Side-chain replacements in a nanobody designed against a Pedobacter NTF2 family protein

The target is a nuclear transport factor 2 (NTF2) family protein from Pedobacter, or possibly one domain of it. The site combines a helical stretch with neighbouring strands and loops. The binder is a 113-residue nanobody, numbered sequentially along its chain rather than by an antibody scheme. All structures and binding effects described here are computed predictions, not measurements.

Target sequence: MKNLILIALLSFSTVALAQTKSNTNSEVKSIESLGIALVDEQLAAYNTRDLEAFLSTYSDDIKIYSFPNKLSGEGKDYMTKVYGKFFKETPNLHCEIVNRTVLGNTIIDHEKVTGLTGGASMEAIAIYKLKDNKISEVYFISK

Starting nanobody: QVQLVESGGGLVQPGRSLRLSCAASGYIDDILTMAWYRQAPGKQRELVASIFVIGLKAYADSVKGRFTISRDNGKNTVYLQMNSLKPEDTAVYYCNVNHDKYWGQGTQVTVSS

In silico complex, binder last:
């Protein structure tokens, strides 16, 4: 009698653990798909200099860093000012993704930007982190 | 009302290094871009490097890998580290803030044997 009850409790525990693991894996794939979609959406907006579409992919409390942890700016008012001016001044702006890595809530893009003032070009790593279905942090590594 | 003062220019041999500084004084609303331009005799002024307020840097192809732009967020100061200097880098170097809005007086860089 006592040994049969113990076996039944262990069986329930293994089923609950398997179901929890399956749900966690599904959440990770959902987050990755959302992250890819958001980063691709902001890239398309960037390449057409569509400020409203670009900003819509970011959270209100968006933080921009120079890697590893130097805060460059935060908030949508900051983003509006900086990118609004940038888009106006660079009518031929174009960003190409050379390579991408996706892991959970993180998308890492190797970016090449052309169409800058004076024929200059930019190459950087951008690390995008998601929170609450928006891009909430970006970390840049510049050459 | 706003002054940009460059320093650090001079005469150096090819392969040597120089570090330019530009300090902004006076009131500057919303510094979004700081940059270095250069003008060689008989040439148009050209962008050398720029740094955006978000920390991203852009370089002319002719200086990539040799020059590094940086800024001091607390001092309104931009720097240009120029390594492996070539005779073709000879020019007056100008500090710039917010594209065409504010310009320094320039500092001469001469690379010659």
């Amino acid at each position: 009698m006592k040994n049969l009850i113990l076996i039944a409790l262990l069986s329930f525990s293994t089923v609950a653990l398997a179901q929890t693991k399956s749900n966690t894996n599904s959440e990770v794939k959902s987050i990755e798909s959302l992250g890819i979609a958001l980063v691709d959406e902001q890239l398309a907006a960037y390449n057409t200099r569509d400020l409203e579409a670009f900003l819509s992919t970011y959270s209100d409390d968006i933080k921009i860093y120079s890697f590893p942890n130097k805060l460059s700016g935060e908030g949508k008012d900051y983003m509006t000012k900086v990118y609004g001016k940038f888009f106006k001044e660079t009518p031929n702006l174009h960003c190409e993704i050379v390579n991408r890595t996706v892991l959970g809530n993180t998308i890492i893009d190797h970016e090449k930007v052309t169409g800058l003032t004076g024929g200059a070009s930019m190459e950087a790593i951008a690390i995008y982190k998601l929170k609450d279905n928006k891009i909430s942090e970006v970390y840049f590594i510049s050459k | 009302q706003v002054q940009l003062v460059e320093s650090g220019g001079g005469l150096v041999q090819p392969g040597r290094s120089l570090r330019l500084s530009c300090a902004a004084s006076g009131y500057i609303d919303d510094i979004l871009t700081m940059a270095w331009y250069r003008q060689a005799p008989g040439k148009q002024r050209e962008l050398v490097a720029s740094i955006f307020v978000i920390g991203l840097k852009a370089y002319a192809d002719s200086v990539k890998g040799r020059f590094t732009i940086s800024r001091d967020n607390g001092k309104n100061t931009v720097y240009l580290q120029m390594n492996s200097l070539k005779p073709e880098d000879t020019a007056v170097y100008y500090c710039n803030v917010n594209h065409d809005k504010y310009w320094g007086q320039g500092t001469q860089v001469t690379v010659s044997s």

The helical side of the site runs from target Tyr78 to Glu89, and the strands contribute Ile64, Ser72, Ser121, Met122, Phe140 and Ser142. Each mutant is built on and compared with the reference, the best design up to that point, which is initially the starting nanobody.

The mutant combining G55T and A58D in CDR2 ranks far worse. In the reference, Gly55 only grazes target Ser66, Ser72 and Ser142, while Ala58 rests on target Met122. The mutant cannot be placed reliably on the target, so its contacts are unknown. A branched residue may strain the loop at the glycine, or a carboxylate may sit poorly against methionine.

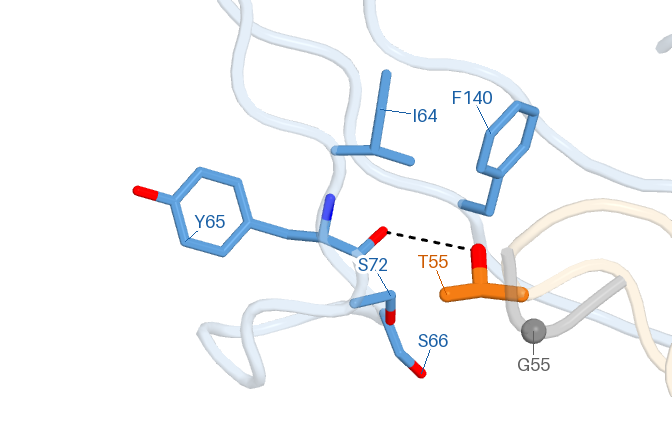
G55T near target Ser66, Ser72 and Phe140, with the old side chain in gray, the new one in orange and target residues in blue. Each close-up shows one of several predicted models, with close polar atoms joined by dashes; only those that persist from model to model count as bonds in the text.

I54T together with Y59P, also in CDR2, is expected to reduce affinity. Ile54 packs against target Tyr78 and Tyr83 and hydrogen-bonds through its backbone to Ser72, while Tyr59 pairs backbone to backbone with target Ser121. No dependable complex emerges. Proline lacks an amide hydrogen and could disrupt that pairing, although this mutant does not separate the two replacements.

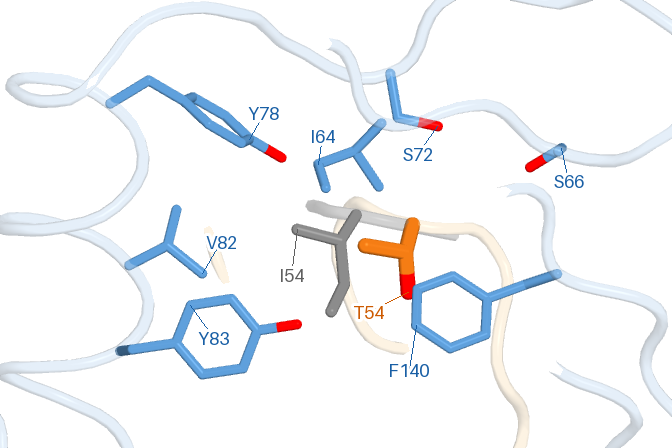
I54T among target Ile64, Ser72, Tyr78 and Tyr83.

H99K, in CDR3, ranks better and becomes the reference. His99 lies against target Glu89 and hydrogen-bonds to it, whereas Lys99 keeps the packing without the bond. A more fully positive side chain plausibly suits the acidic neighbour, but no salt bridge appears, so the contacts alone do not explain the gain.

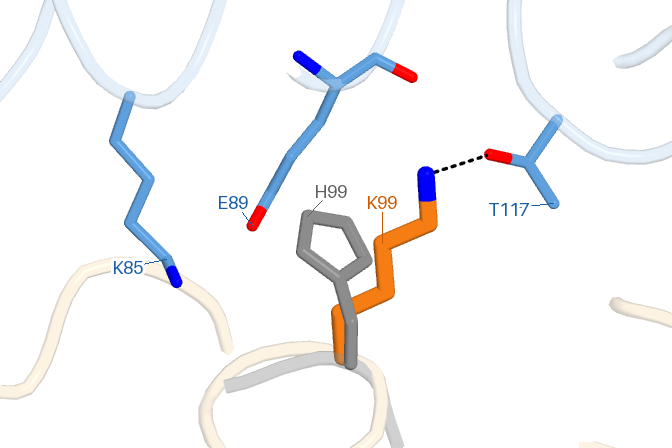
H99K with target Lys85, Glu89 and Thr117.

Pairing L32R in CDR1 with F52N in CDR2 is predicted to be very harmful. Leu32 lies along target Lys85, and Phe52 covers target Phe86 and Met122. The mutant's binding mode is uncertain, but both replacements are chemically suspect: arginine brings positive charge toward a lysine, and asparagine offers a small polar amide to a hydrophobic patch.

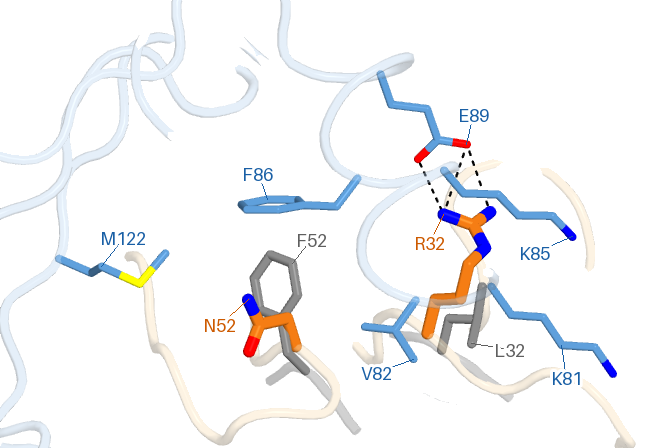
L32R and F52N with target Lys81, Lys85, Phe86 and Met122.

With A58K and Y59W, the nanobody ranks much worse. The replaced residues supply the contact with target Met122 and the backbone pairing with Ser121, and no trustworthy arrangement is found without them. Main chains must approach closely to pair, so there may be too little room for a long lysine or a bulky tryptophan.

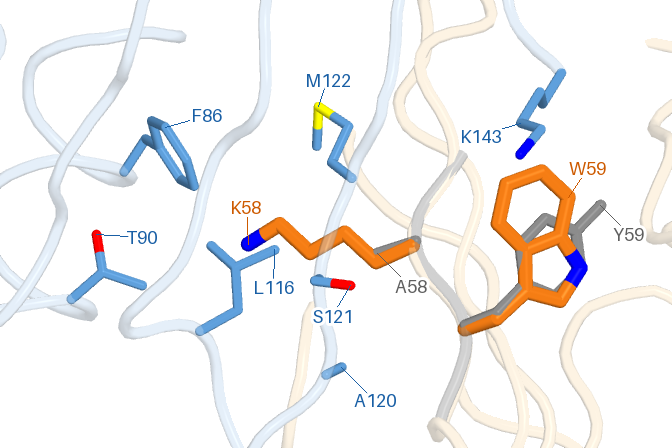
A58K and Y59W laid onto the earlier design's pose, near target Leu116, Ser121 and Met122.

The replacements I54V and L56A are expected to reduce affinity sharply. In this reference, Ile54 touches target Ile64 and Tyr78, and Leu56 spans target Met122 and Phe140. Both side chains shrink, and the position of the nanobody becomes uncertain. Lost hydrophobic packing is a reasonable inference, particularly because alanine is unlikely to reach both of the leucine's partners.

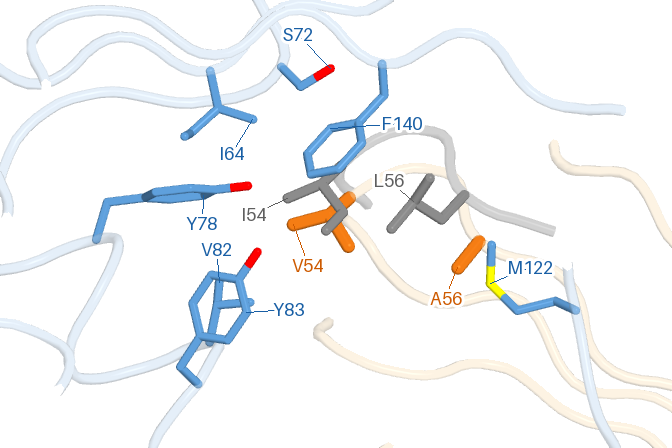
I54V and L56A with target Ile64, Tyr78, Met122 and Phe140.

I54T on its own is predicted to be helpful and is carried forward. Thr54 gives up the isoleucine's contacts with target Ile64 and Tyr78 and settles against Phe140. Why this exchange is favorable is unclear, but the position evidently does not need a large hydrophobic residue. The result points to Y59P in the earlier pairing, though that mutant also lacked Lys99.

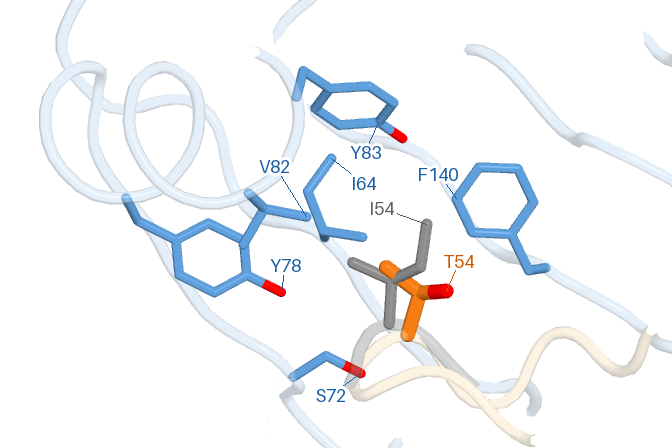
I54T with target Ile64, Tyr78 and Phe140.

F52M with K57R, both in CDR2, ranks better, giving a new reference. Met52 keeps the contact with target Phe86 but loses Met122. Arg57 retains the backbone hydrogen bond to target Ser142 without the lysine's packing there, and binder Val53 gains a contact with target Tyr78. Flexible methionine may let the loop settle against the helix, but neither replacement can be credited separately.

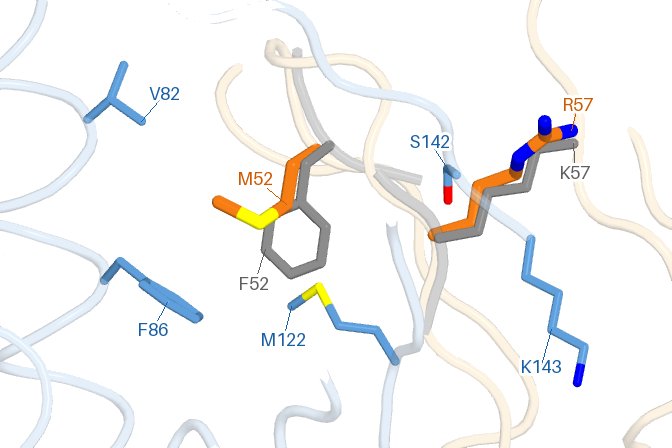
F52M and K57R with target Phe86, Met122 and Ser142.

A large loss of affinity is expected from M52N combined with Y59D. The reference has Met52 on target Phe86 and Tyr59 paired with target Ser121, while the mutant yields no credible complex. Asn52 has now appeared in two strongly disfavored mutants, consistent with Phe86 needing a hydrophobic partner, although each time a second replacement could be responsible.

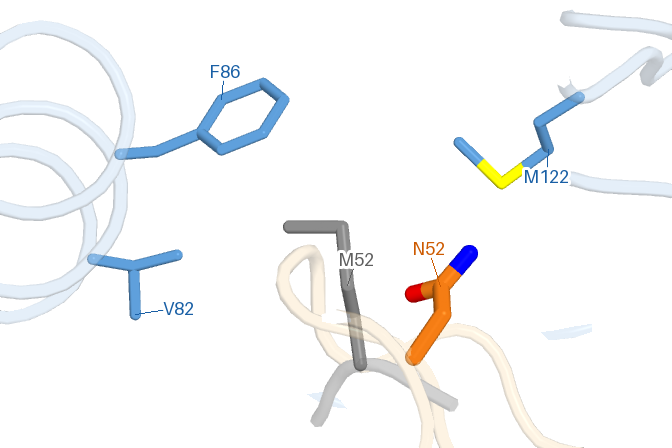
M52N with target Val82, Phe86 and Met122.

Y59F alone is predicted to be harmless, ranking about level with the reference, which stays unchanged. Phe59 makes the same backbone hydrogen bond to target Ser121 as Tyr59. The interaction belongs to the main chain, so the tyrosine hydroxyl appears dispensable.

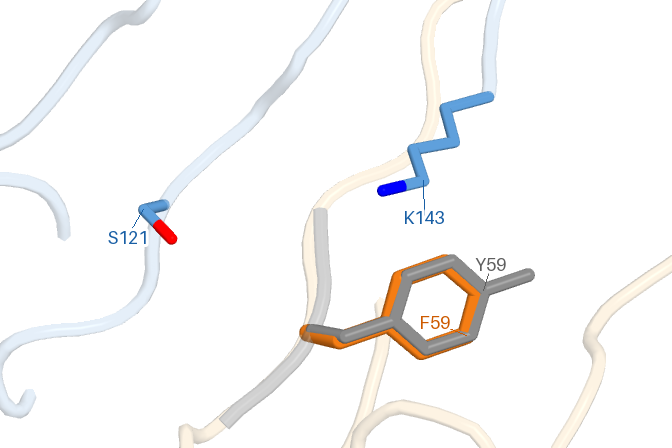
Y59F with target Ser121 and Lys143.

Y59F accompanied by K101E in CDR3 is expected to enhance affinity, and both replacements enter the reference. The pairing with target Ser121 persists. Lys101 has no stable contact with the target, but Glu101 forms a salt bridge with target Lys85. Since Y59F alone is neutral, the gain most likely comes from this charge reversal beside the lysine-bearing helix.

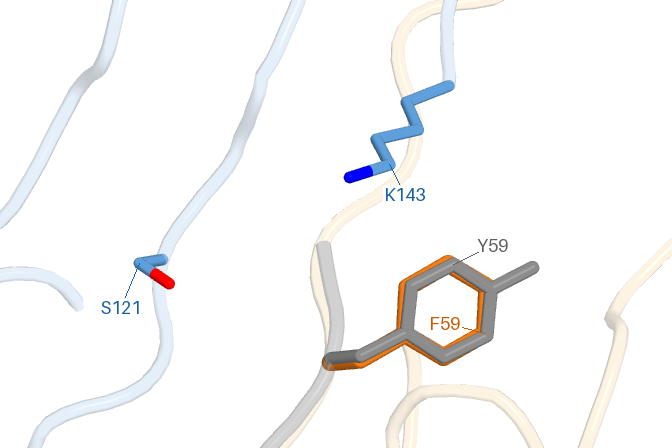
Y59F, one of the mutant's two replacements, with target Ser121 and Lys143.

The CDR2 mutant carrying L56I and R57Y ranks far worse. Leu56 packs on target Met122 and Phe140, and Arg57 now hydrogen-bonds to target Ser142 through both backbone and side chain. The mutant has no well-defined placement. Isoleucine branches closer to the backbone and may fit the leucine's space poorly, while tyrosine may fail to reproduce the arginine's bonding.

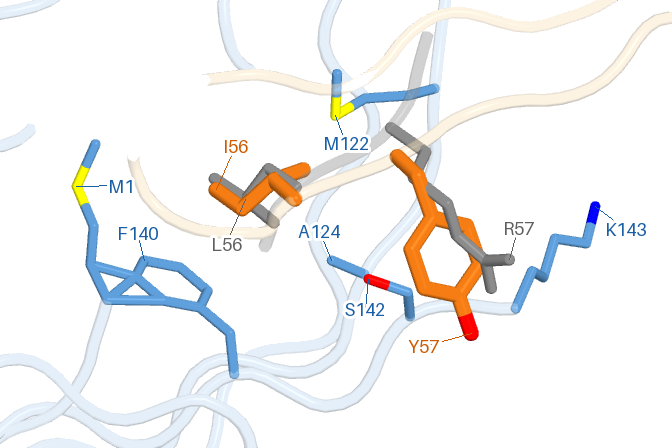
L56I and R57Y with target Met122, Phe140 and Ser142.

M52Y plus G55F is predicted to be harmful. Tyr52 contacts target Phe86 and Met122, as Met52 does in the current reference. Phe55 reaches target Lys70, and binder Leu56 gains Ser142. However, binder Leu32 leaves target Lys81, and Val53 loses both its packing on Tyr78 and its backbone bond to Ser72. The added bulk seems to shift the nanobody, trading established contacts for less useful ones.

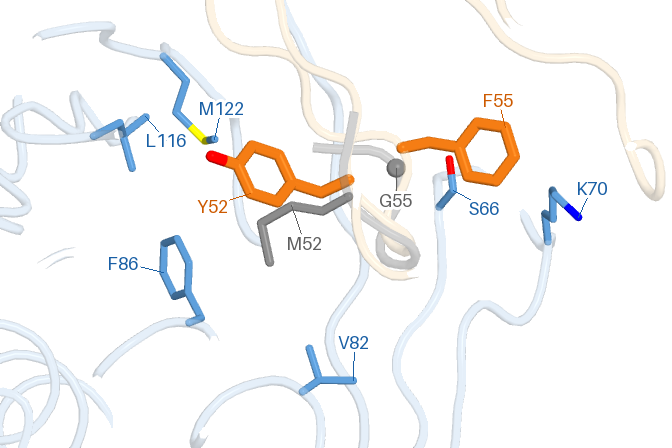
M52Y and G55F with target Ser66, Lys70, Phe86 and Met122.

Introducing A58L and F59L makes the design rank much worse. Ala58 sits on target Met122 and Phe59 pairs with Ser121, but no reliable model shows what the leucines do. Acidic, basic and hydrophobic residues at position 58 have all accompanied large losses, suggesting a limit on size, although none has been tested alone.

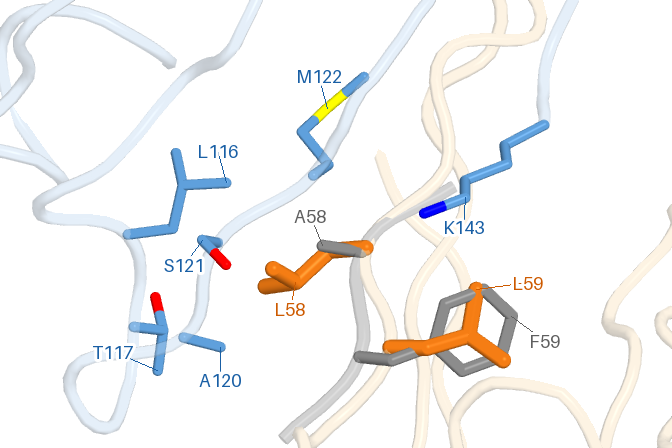
A58L and F59L with target Leu116, Ser121 and Met122.

V53I and R57H together are expected to weaken binding greatly. Val53 fits against target Tyr78 and Val82 with its backbone bonded to Ser72, and Arg57 holds target Ser142. The mutant's orientation is unresolved. An extra carbon may crowd the helix, or the shorter histidine may miss the backbone of Ser142.

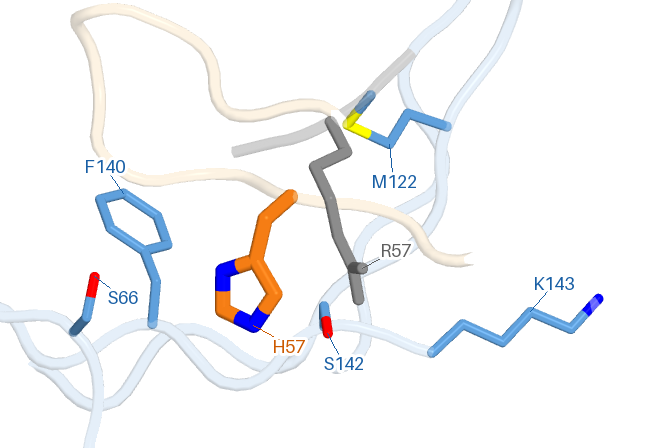
R57H with target Met122, Phe140 and Ser142.

By itself, R57P ranks far worse. Pro57 touches target Ser142 but makes none of the arginine's hydrogen bonds, as expected of a residue with neither an amide hydrogen nor a polar side chain. Binder Met52 loses target Met122, and the backbone bond to target Ser72 passes from Val53 to Thr54, suggesting a disturbance along CDR2.

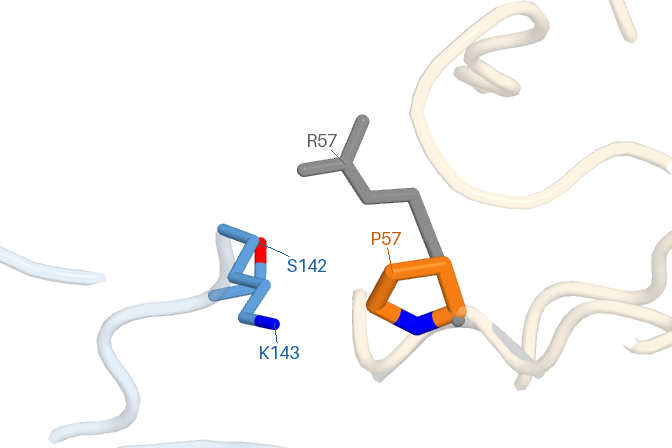
R57P with target Ser142 and Lys143.

N98R, in CDR3, is predicted to be strongly harmful. Asn98 rests against target Lys85, whereas Arg98 puts a positive charge close to it, and the Glu101 salt bridge disappears. Binder Leu32 gains target Val82, but Val53 loses that residue and Met52 loses Met122. Repulsion from Lys85 is the likely cause, complementing the result with K101E.

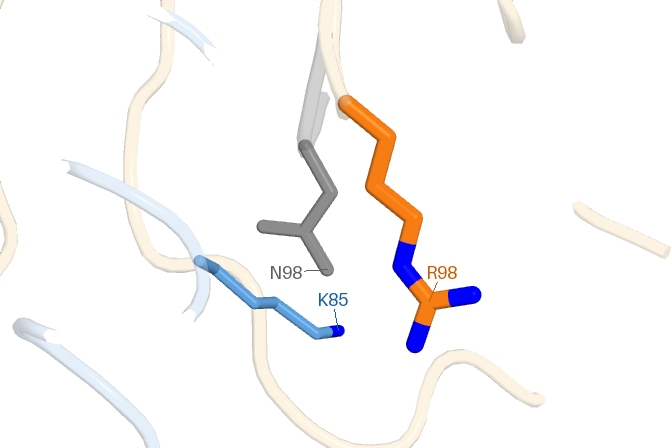
N98R beside target Lys85.

The best design overall carries F52M, I54T, K57R, Y59F, H99K and K101E. It ranks far better than the starting nanobody, and its interface is predicted with confidence.

Final nanobody: QVQLVESGGGLVQPGRSLRLSCAASGYIDDILTMAWYRQAPGKQRELVASIMVTGLRAFADSVKGRFTISRDNGKNTVYLQMNSLKPEDTAVYYCNVNKDEYWGQGTQVTVSS

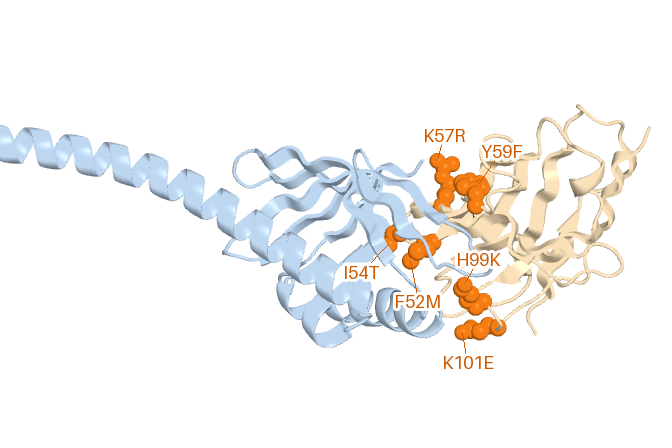
The final complex, with the target in pale blue, the binder in pale orange and side chains that differ from the start as orange spheres.

The predictions favor a binder whose CDR2 carries the interface through close packing and backbone hydrogen bonds. In the best design, Met52, Val53 and Leu56 present moderately sized hydrophobic side chains to target Tyr78, Val82, Phe86, Met122 and Phe140, while the smaller Thr54 fits against Ile64 and Phe140. Binder positions 53, 57 and 59 bond through their backbones to target Ser72, Ser142 and Ser121, respectively. Arginine suits position 57, and either tyrosine or phenylalanine serves at 59. Gly55 and Ala58 are best left small, though the evidence for this comes from paired replacements.

Along the helix, the predictions favor complementary charge: binder Asp30 opposite target Lys81, Glu101 opposite Lys85, and Lys99 beside Glu89, where it also hydrogen-bonds to target Thr117. Uncharged Leu32 and Asn98 pack against Lys85. The clearest things to avoid are positive charge near that lysine and proline at position 57. With less certainty, the predictions also disfavor proline at 59, a small polar residue at 52, and shortening or reshaping Leu56.